# Fitting a minibinder to a Pedobacter DUF1801 protein

How do you grip a helical surface that is acidic at one end, lined with small side chains in the middle, and set with histidines at the other? That is the problem posed by this site on a DUF1801 domain-containing protein from Pedobacter.

Here is the target: MKTDFVEIFQTIRAEIQPYAVQGLNATVNSETSYQLFTAKAIATDDNAKDEIFFAGVEIKKDHVSLKFMETKNGDQTSIFHPELLKLLNDKSSLKITELDDLLLEKISVALATTFTHFKHNEWV

And here is our starting minibinder, 77 residues long: GLEEVEAQIEKAERRYERLAARVEELEDALSRVKKGSAEDEKLFAMLLAAKTAFIKVRFRLRRLRRRRRELLEEARQ

Computed backbone of the complex, before any changes:
């Protein structure tokens, strides 16, 4: 069980970082925040092009914030393990103050399934 | 005990290898089908399930290997 926020941040960053070499850029990369976006701008429904947020982790004052991309219509059930879904604060984010192996496993599954969707959509 | 944990590690290592190969097979199969077709949708669902299982067995191996280290350290005391 990890409760130190720097340790929690570094642990989750280590799970996110391997995706950076697979068509994602670390647009934010500091001691307190690590955020990955697609390396290329993707056309959206309104013909705008923008980099798409994949996932990110950040140290806040009283928790570590972990965020994932939002799915179309805000439906996160196809991406997230059911036990992870009940921890989500805002459909796509978690506030983390304690990190055990079970939670880290759920986070890793969520990252892998999100990336599989990105690759299927040819965003990476 | 130690013998049980070592047997579980061996079993989990074989499952890890099978799932890694399965993921590669599904990714290759997906590369050859039309996006949005019925076969694409079916293969994609299978890939998601295989990747989920693959990650879970990786974490199971981490837990089993930690347990083995603990048992070995206890035996030295």
């Amino acid at each position: 069980m990890k409760t130190d926020f720097v340790e929690i941040f570094q642990t989750i960053r280590a799970e996110i970082q391997p995706y950076a070499v697979q068509g994602l850029n670390a647009t934010v990369n500091s001691e307190t925040s690590y955020q990955l976006f697609t390396a290329k701008a993707i056309a959206t429904d309104d013909n705008a092009k923008d980099e798409i947020f994949f996932a990110g982790v950040e140290i806040k004052k009283d928790h570590v914030s972990l965020k994932f991309m939002e799915t179309k219509n805000g439906d996160q059930t196809s991406i997230f393990h059911p036990e992870l879904l009940k921890l989500l604060n805002d459909k796509s984010s978690l506030k983390i103050t304690e990190l055990d192996d079970l939670l880290l496993e759920k986070i890793s599954v969520a990252l892998a399934t999100t990336f599989t969707h990105f690759k299927h959509n040819e965003w990476v | 005990g130690l013998e049980e944990v070592e047997a579980q590690i061996e079993k989990a290592e074989r499952r890890y290898e099978r799932l890694a190969a399965r993921v590669e097979e599904l990714e290759d199969a997906l590369s050859r089908v039309k996006k949005g077709s019925a076969e694409d949708e079916k293969l994609f669902a299978m890939l998601l399930a295989a990747k989920t299982a693959f990650i879970k067995v990786r974490f199971r191996l981490r837990r089993l290997r930690r347990r083995r280290r603990e048992l070995l350290e206890e035996a030295r005391q």

The binder's second helix lies along the site, offering arginines to the acidic end and mostly nonpolar side chains to the middle. Every structure and binding effect here is computed, not measured. Each variant changes the current lead, initially this starting binder.

1. We begin with Phe44→Trp/Leu48→Val. Phe44 rests against target Thr116, His117 and His120, and Leu48 against target Thr113 and Thr116. The modelled interface deteriorates sharply, leaving no reliable bound arrangement. A larger ring may crowd this patch, or a shorter side chain may leave a gap.

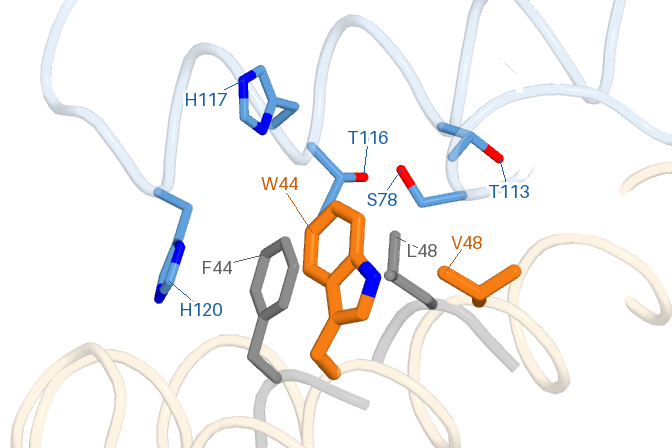
Phe44→Trp/Leu48→Val near target Thr113, Thr116, His117 and His120, with old side chains gray, new ones orange and target residues blue. Each close-up shows one of several predicted models, with close polar atoms joined by dashes; a bond that most other predictions lack is treated as absent in the text.

2. Next comes Met46→Glu/Phe59→Gln. Met46 has no lasting target contact, while Phe59 covers target Leu104, Glu105 and Ser108. The pair is predicted to impair binding severely, and the binder's placement becomes uncertain. Losing the aromatic surface is the likelier cause, though neither change is tested alone.

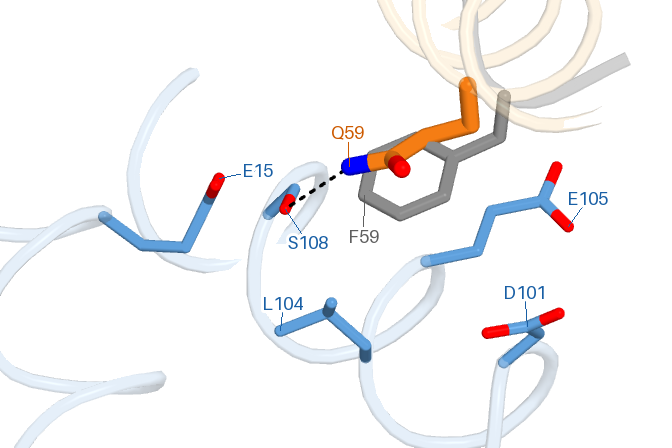
Phe59→Gln beside target Leu104, Glu105 and Ser108.

3. Now consider Arg62→Ile/Arg63→Tyr. Arg62 grazes target Asp101 and Leu104, and Arg63 forms a salt bridge with target Glu105. This variant is expected to reduce affinity greatly. No convincing complex emerges, plausibly because positive charge has been stripped from opposite an acidic patch.

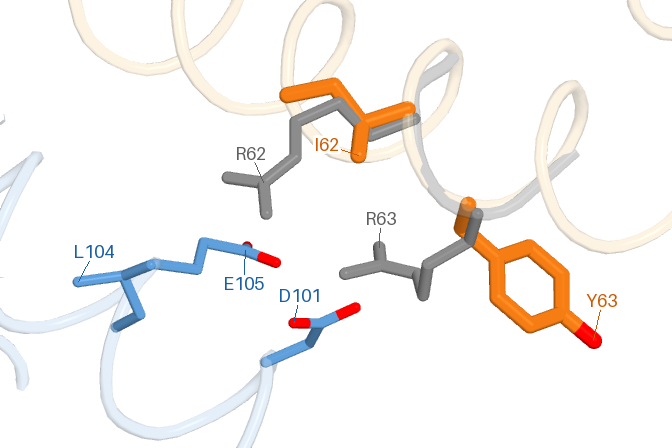
Arg62→Ile/Arg63→Tyr, overlaid on the earlier design's pose, near target Asp101, Leu104 and Glu105.

4. With Ile55→Ala/Arg66→Lys, we alter an isoleucine lying against target Ser108, Val109 and Ala112, and an arginine paired with target Asp101. The modelled interface deteriorates badly, and its geometry is unresolved. Alanine may be too small here, or lysine may substitute poorly for arginine despite sharing its charge.

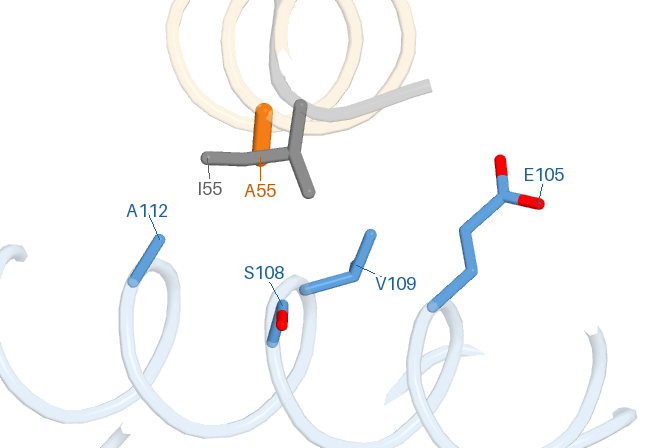
Ile55→Ala facing target Ser108, Val109 and Ala112.

5. Phe44→Glu/Arg63→His revisits the ring on target Thr116, His117 and His120, and the bridge to target Glu105. Together these changes are predicted to impair binding heavily, with no dependable docking. Either could be responsible: glutamate puts charge where a ring was packed, and histidine is shorter than arginine and mostly neutral.

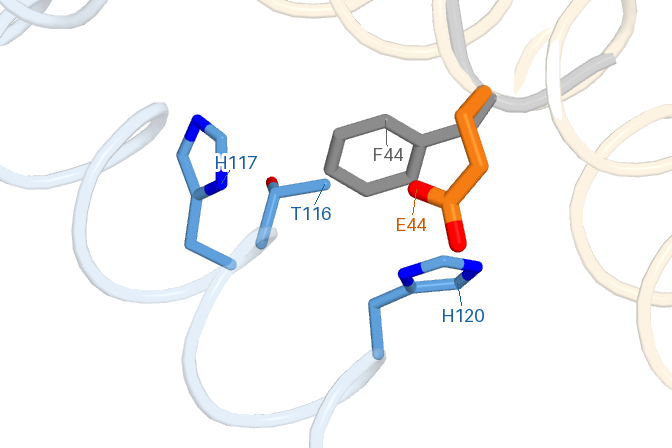
Phe44→Glu, superimposed on the earlier design's pose, with target Thr116, His117 and His120.

6. In Lys56→Asp/Arg66→His, the outgoing lysine brushes target His81 and Glu105, while the arginine pairs with target Asp101. We expect greatly reduced affinity, and the new contacts cannot be trusted. Aspartate may repel target Glu105, and histidine probably gives up the salt bridge.

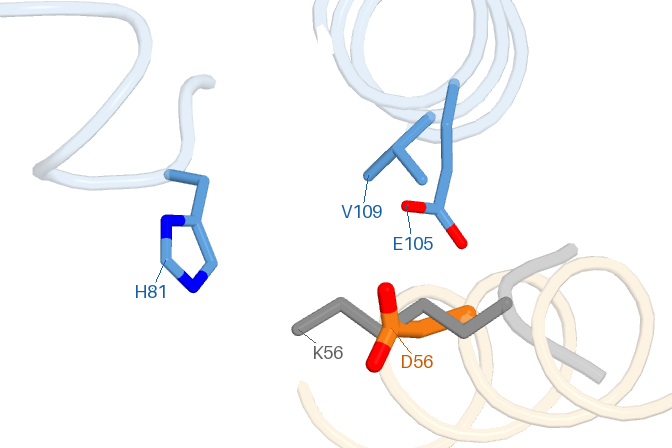
Lys56→Asp near target His81, Glu105 and Val109.

7. Lys42→Arg changes a second-helix residue with no stable target contact. The modelled interface deteriorates drastically, and the binder has no well-defined position. The contacts do not explain this, which cautions us against overinterpreting the other steep losses.

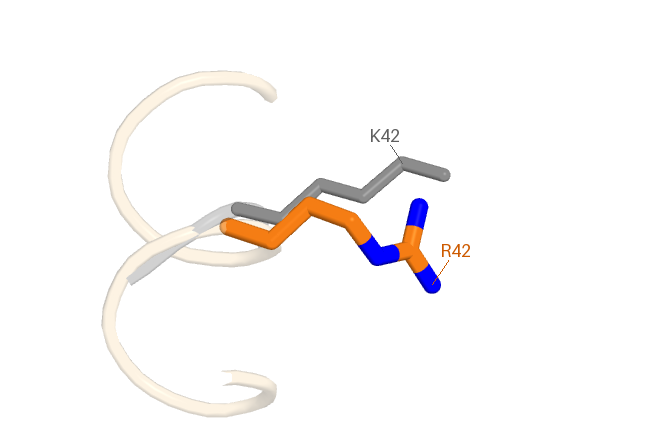
Lys42→Arg, overlaid on the earlier design's pose, with no target residue close enough to draw.

8. Take Glu3→Gly/Ile55→Val. Glu3, in the first helix, has no regular target partner; Ile55 meets target Ser108, Val109 and Ala112. The modelled interface improves, and this becomes the current lead. Val55 keeps target Ser108 and Val109, while binder Lys35 gains a hydrogen bond to the backbone of target His120. A compact branched side chain may settle better while retaining packing that alanine would lose, but Gly3 could also contribute.

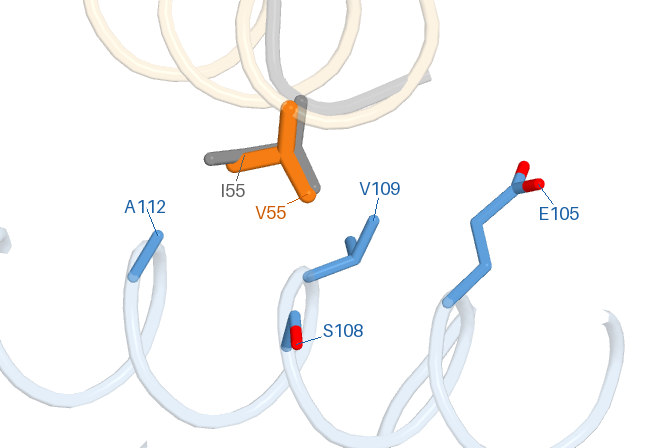
Ile55→Val opposite target Ser108, Val109 and Ala112.

9. We turn to Leu48→Gln/Phe59→Leu. Leu48 now touches target Thr113, Thr116 and His117, and Phe59 spans target Leu104, Glu105 and Ser108. The variant is predicted to impair binding strongly. Gln48 hydrogen-bonds to the backbone of target Thr113 but loses His117, Leu59 reaches only target Glu105, and binder Arg63 loses its bridge to that glutamate. The new hydrogen bond apparently cannot repay these losses.

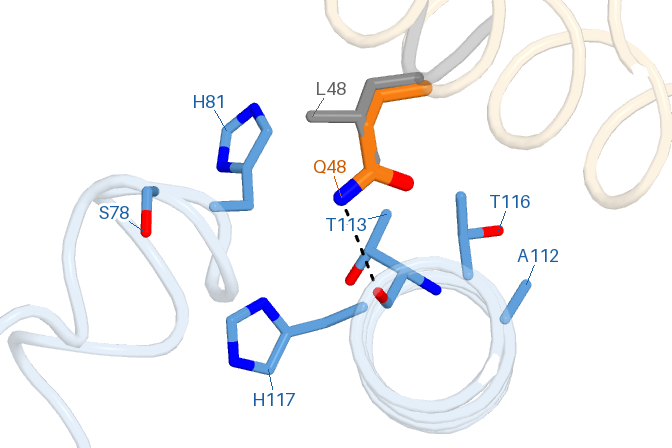
Leu48→Gln among target Thr113, Thr116 and His117.

10. Glu39→Ala removes a second-helix charge that makes no sustained target contact. Expected affinity is about the same, so the current lead stays. Alanine finds no partner either, suggesting that this side chain matters little to the interface.

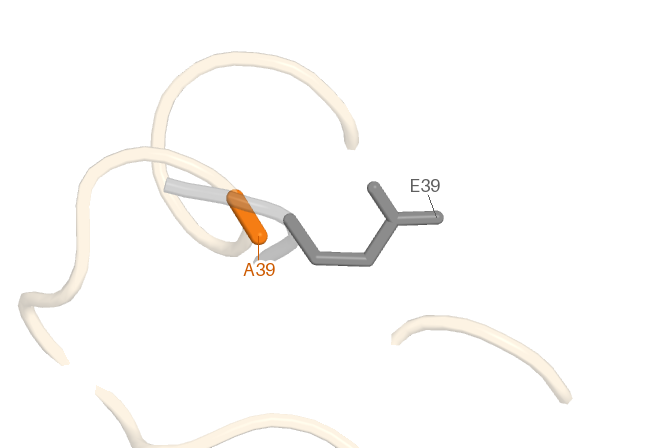
Glu39→Ala, with no target residue within drawing range.

11. Leu47→Gln/Lys51→Tyr replaces a leucine resting on target Thr116 and a lysine that only skims it. The pair is expected to enhance affinity, and both changes enter the current lead. Gln47 still meets target Thr116, while Tyr51 lies against target Ala112. Covering that small nonpolar residue may help, although we cannot separate the two contributions.

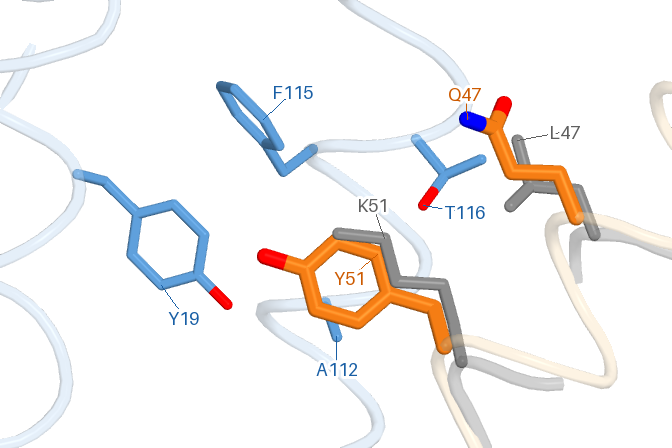
Leu47→Gln/Lys51→Tyr with target Tyr19, Ala112, Phe115 and Thr116.

12. Arg58→Ile/Phe59→Pro involves the arginine paired with target Glu15 and the ring over target Leu104, Glu105 and Ser108. The modelled interface deteriorates severely, without a credible binding mode. Isoleucine cannot form a salt bridge, and proline removes the aromatic ring and may distort the helix; any of these could matter.

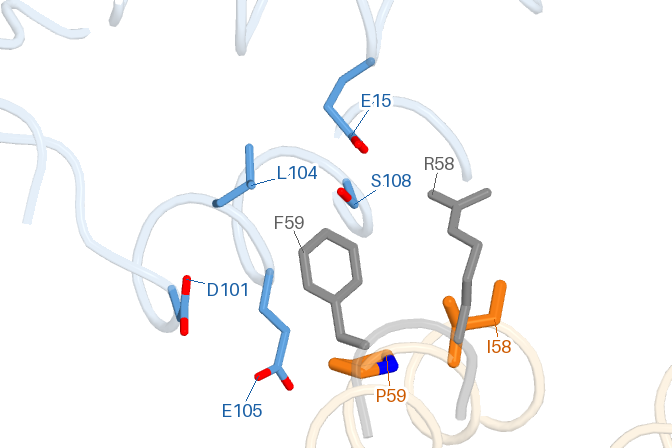
Arg58→Ile/Phe59→Pro near target Glu15, Leu104, Glu105 and Ser108.

13. Ala75→Met sits near the end of the second helix, where alanine has no persistent target contact. Predicted binding is essentially unchanged, and we keep the current lead. Methionine also fails to engage, probably because it lies outside the site.

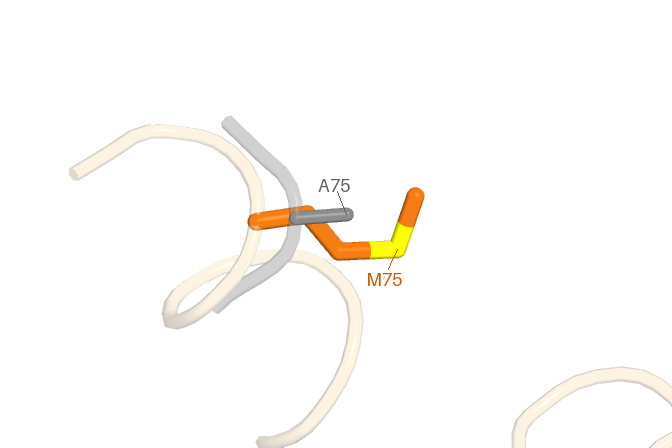
Ala75→Met, with no target residue near enough to show.

14. Tyr51→Val exchanges the ring lying against target Ala112. This single change is predicted to improve binding and joins the current lead. Valine touches the same alanine, so a small nonpolar side chain seems to fit more comfortably than a bulky aromatic one.

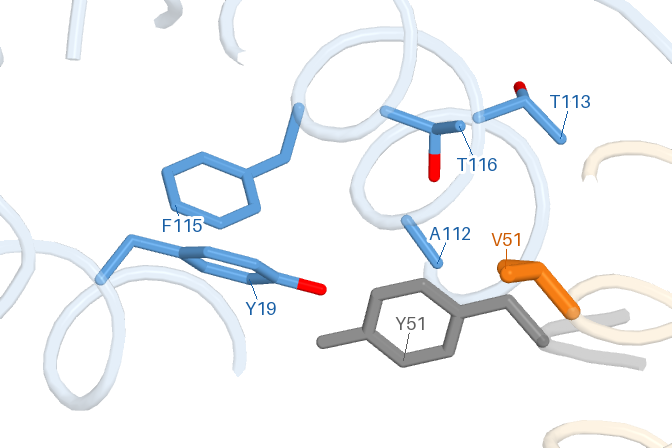
Tyr51→Val beside target Tyr19, Ala112, Phe115 and Thr116.

15. Lys35→His takes us to the binder's loop. Lys35 touches target His120 and Glu122, hydrogen-bonding to the former's backbone and forming a salt bridge with the latter. Expected affinity hardly moves, and the current lead stands. His35 retains only the packing against target His120, so perhaps those polar links add little in competition with water.

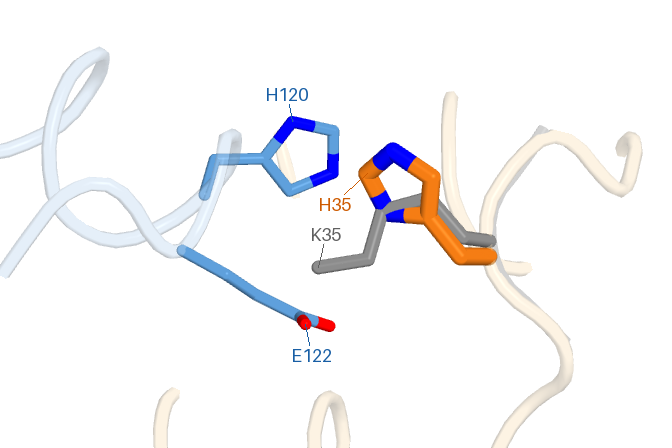
Lys35→His next to target His120 and Glu122.

16. Leu30→Ile alters a first-helix residue in glancing contact with target His120. Predicted binding holds roughly level, and the change is not carried forward. Isoleucine remains equally peripheral, while binder Lys35 loses its packing against target His120 and its bridge to Glu122, again suggesting that the loop contacts are forgiving.

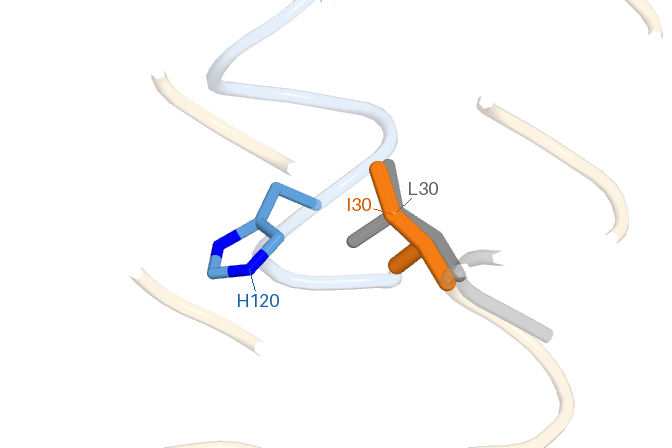
Leu30→Ile near target His120.

The best design overall is variant 14, which carries Glu3→Gly/Leu47→Gln/Lys51→Val/Ile55→Val and is predicted to bind far better than the start.

Its sequence is: GLGEVEAQIEKAERRYERLAARVEELEDALSRVKKGSAEDEKLFAMQLAAVTAFVKVRFRLRRLRRRRRELLEEARQ

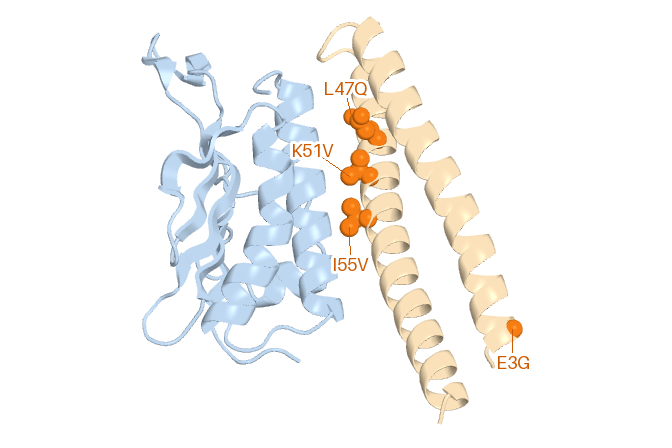
The whole final complex, with the target pale blue, the binder pale orange and side chains that differ from the start as orange spheres.

So what does this target want? The predictions favor a helix with compact, branched side chains at its center: binder Val51 on target Ala112, Thr52 on target Val109, and Val55 on target Ser108 and Val109. Of these, only Val51 has its benefit isolated, and only relative to tyrosine. Larger nonpolar groups flank them, with binder Phe44 and Leu48 covering the target's threonines and histidines, and Phe59 covering target Leu104, Glu105 and Ser108. Binder position 47 accepts glutamine.

At the acidic end, the predictions favor positive charge. In the confidently modelled final complex, binder Arg58 and Arg62 pair with target Glu15, and Arg63 with target Asp101 and Glu105. At the other end, binder Glu27 pairs with target Lys119 and Asp40 hydrogen-bonds to target His120, though neither binder residue is varied.

The predictions argue against replacing the flanking nonpolar residues, trimming position 55 to alanine, removing positive charge opposite the acids, or putting proline in the binding helix. Each of those warnings rests on paired changes, so the blame for any single residue remains an inference.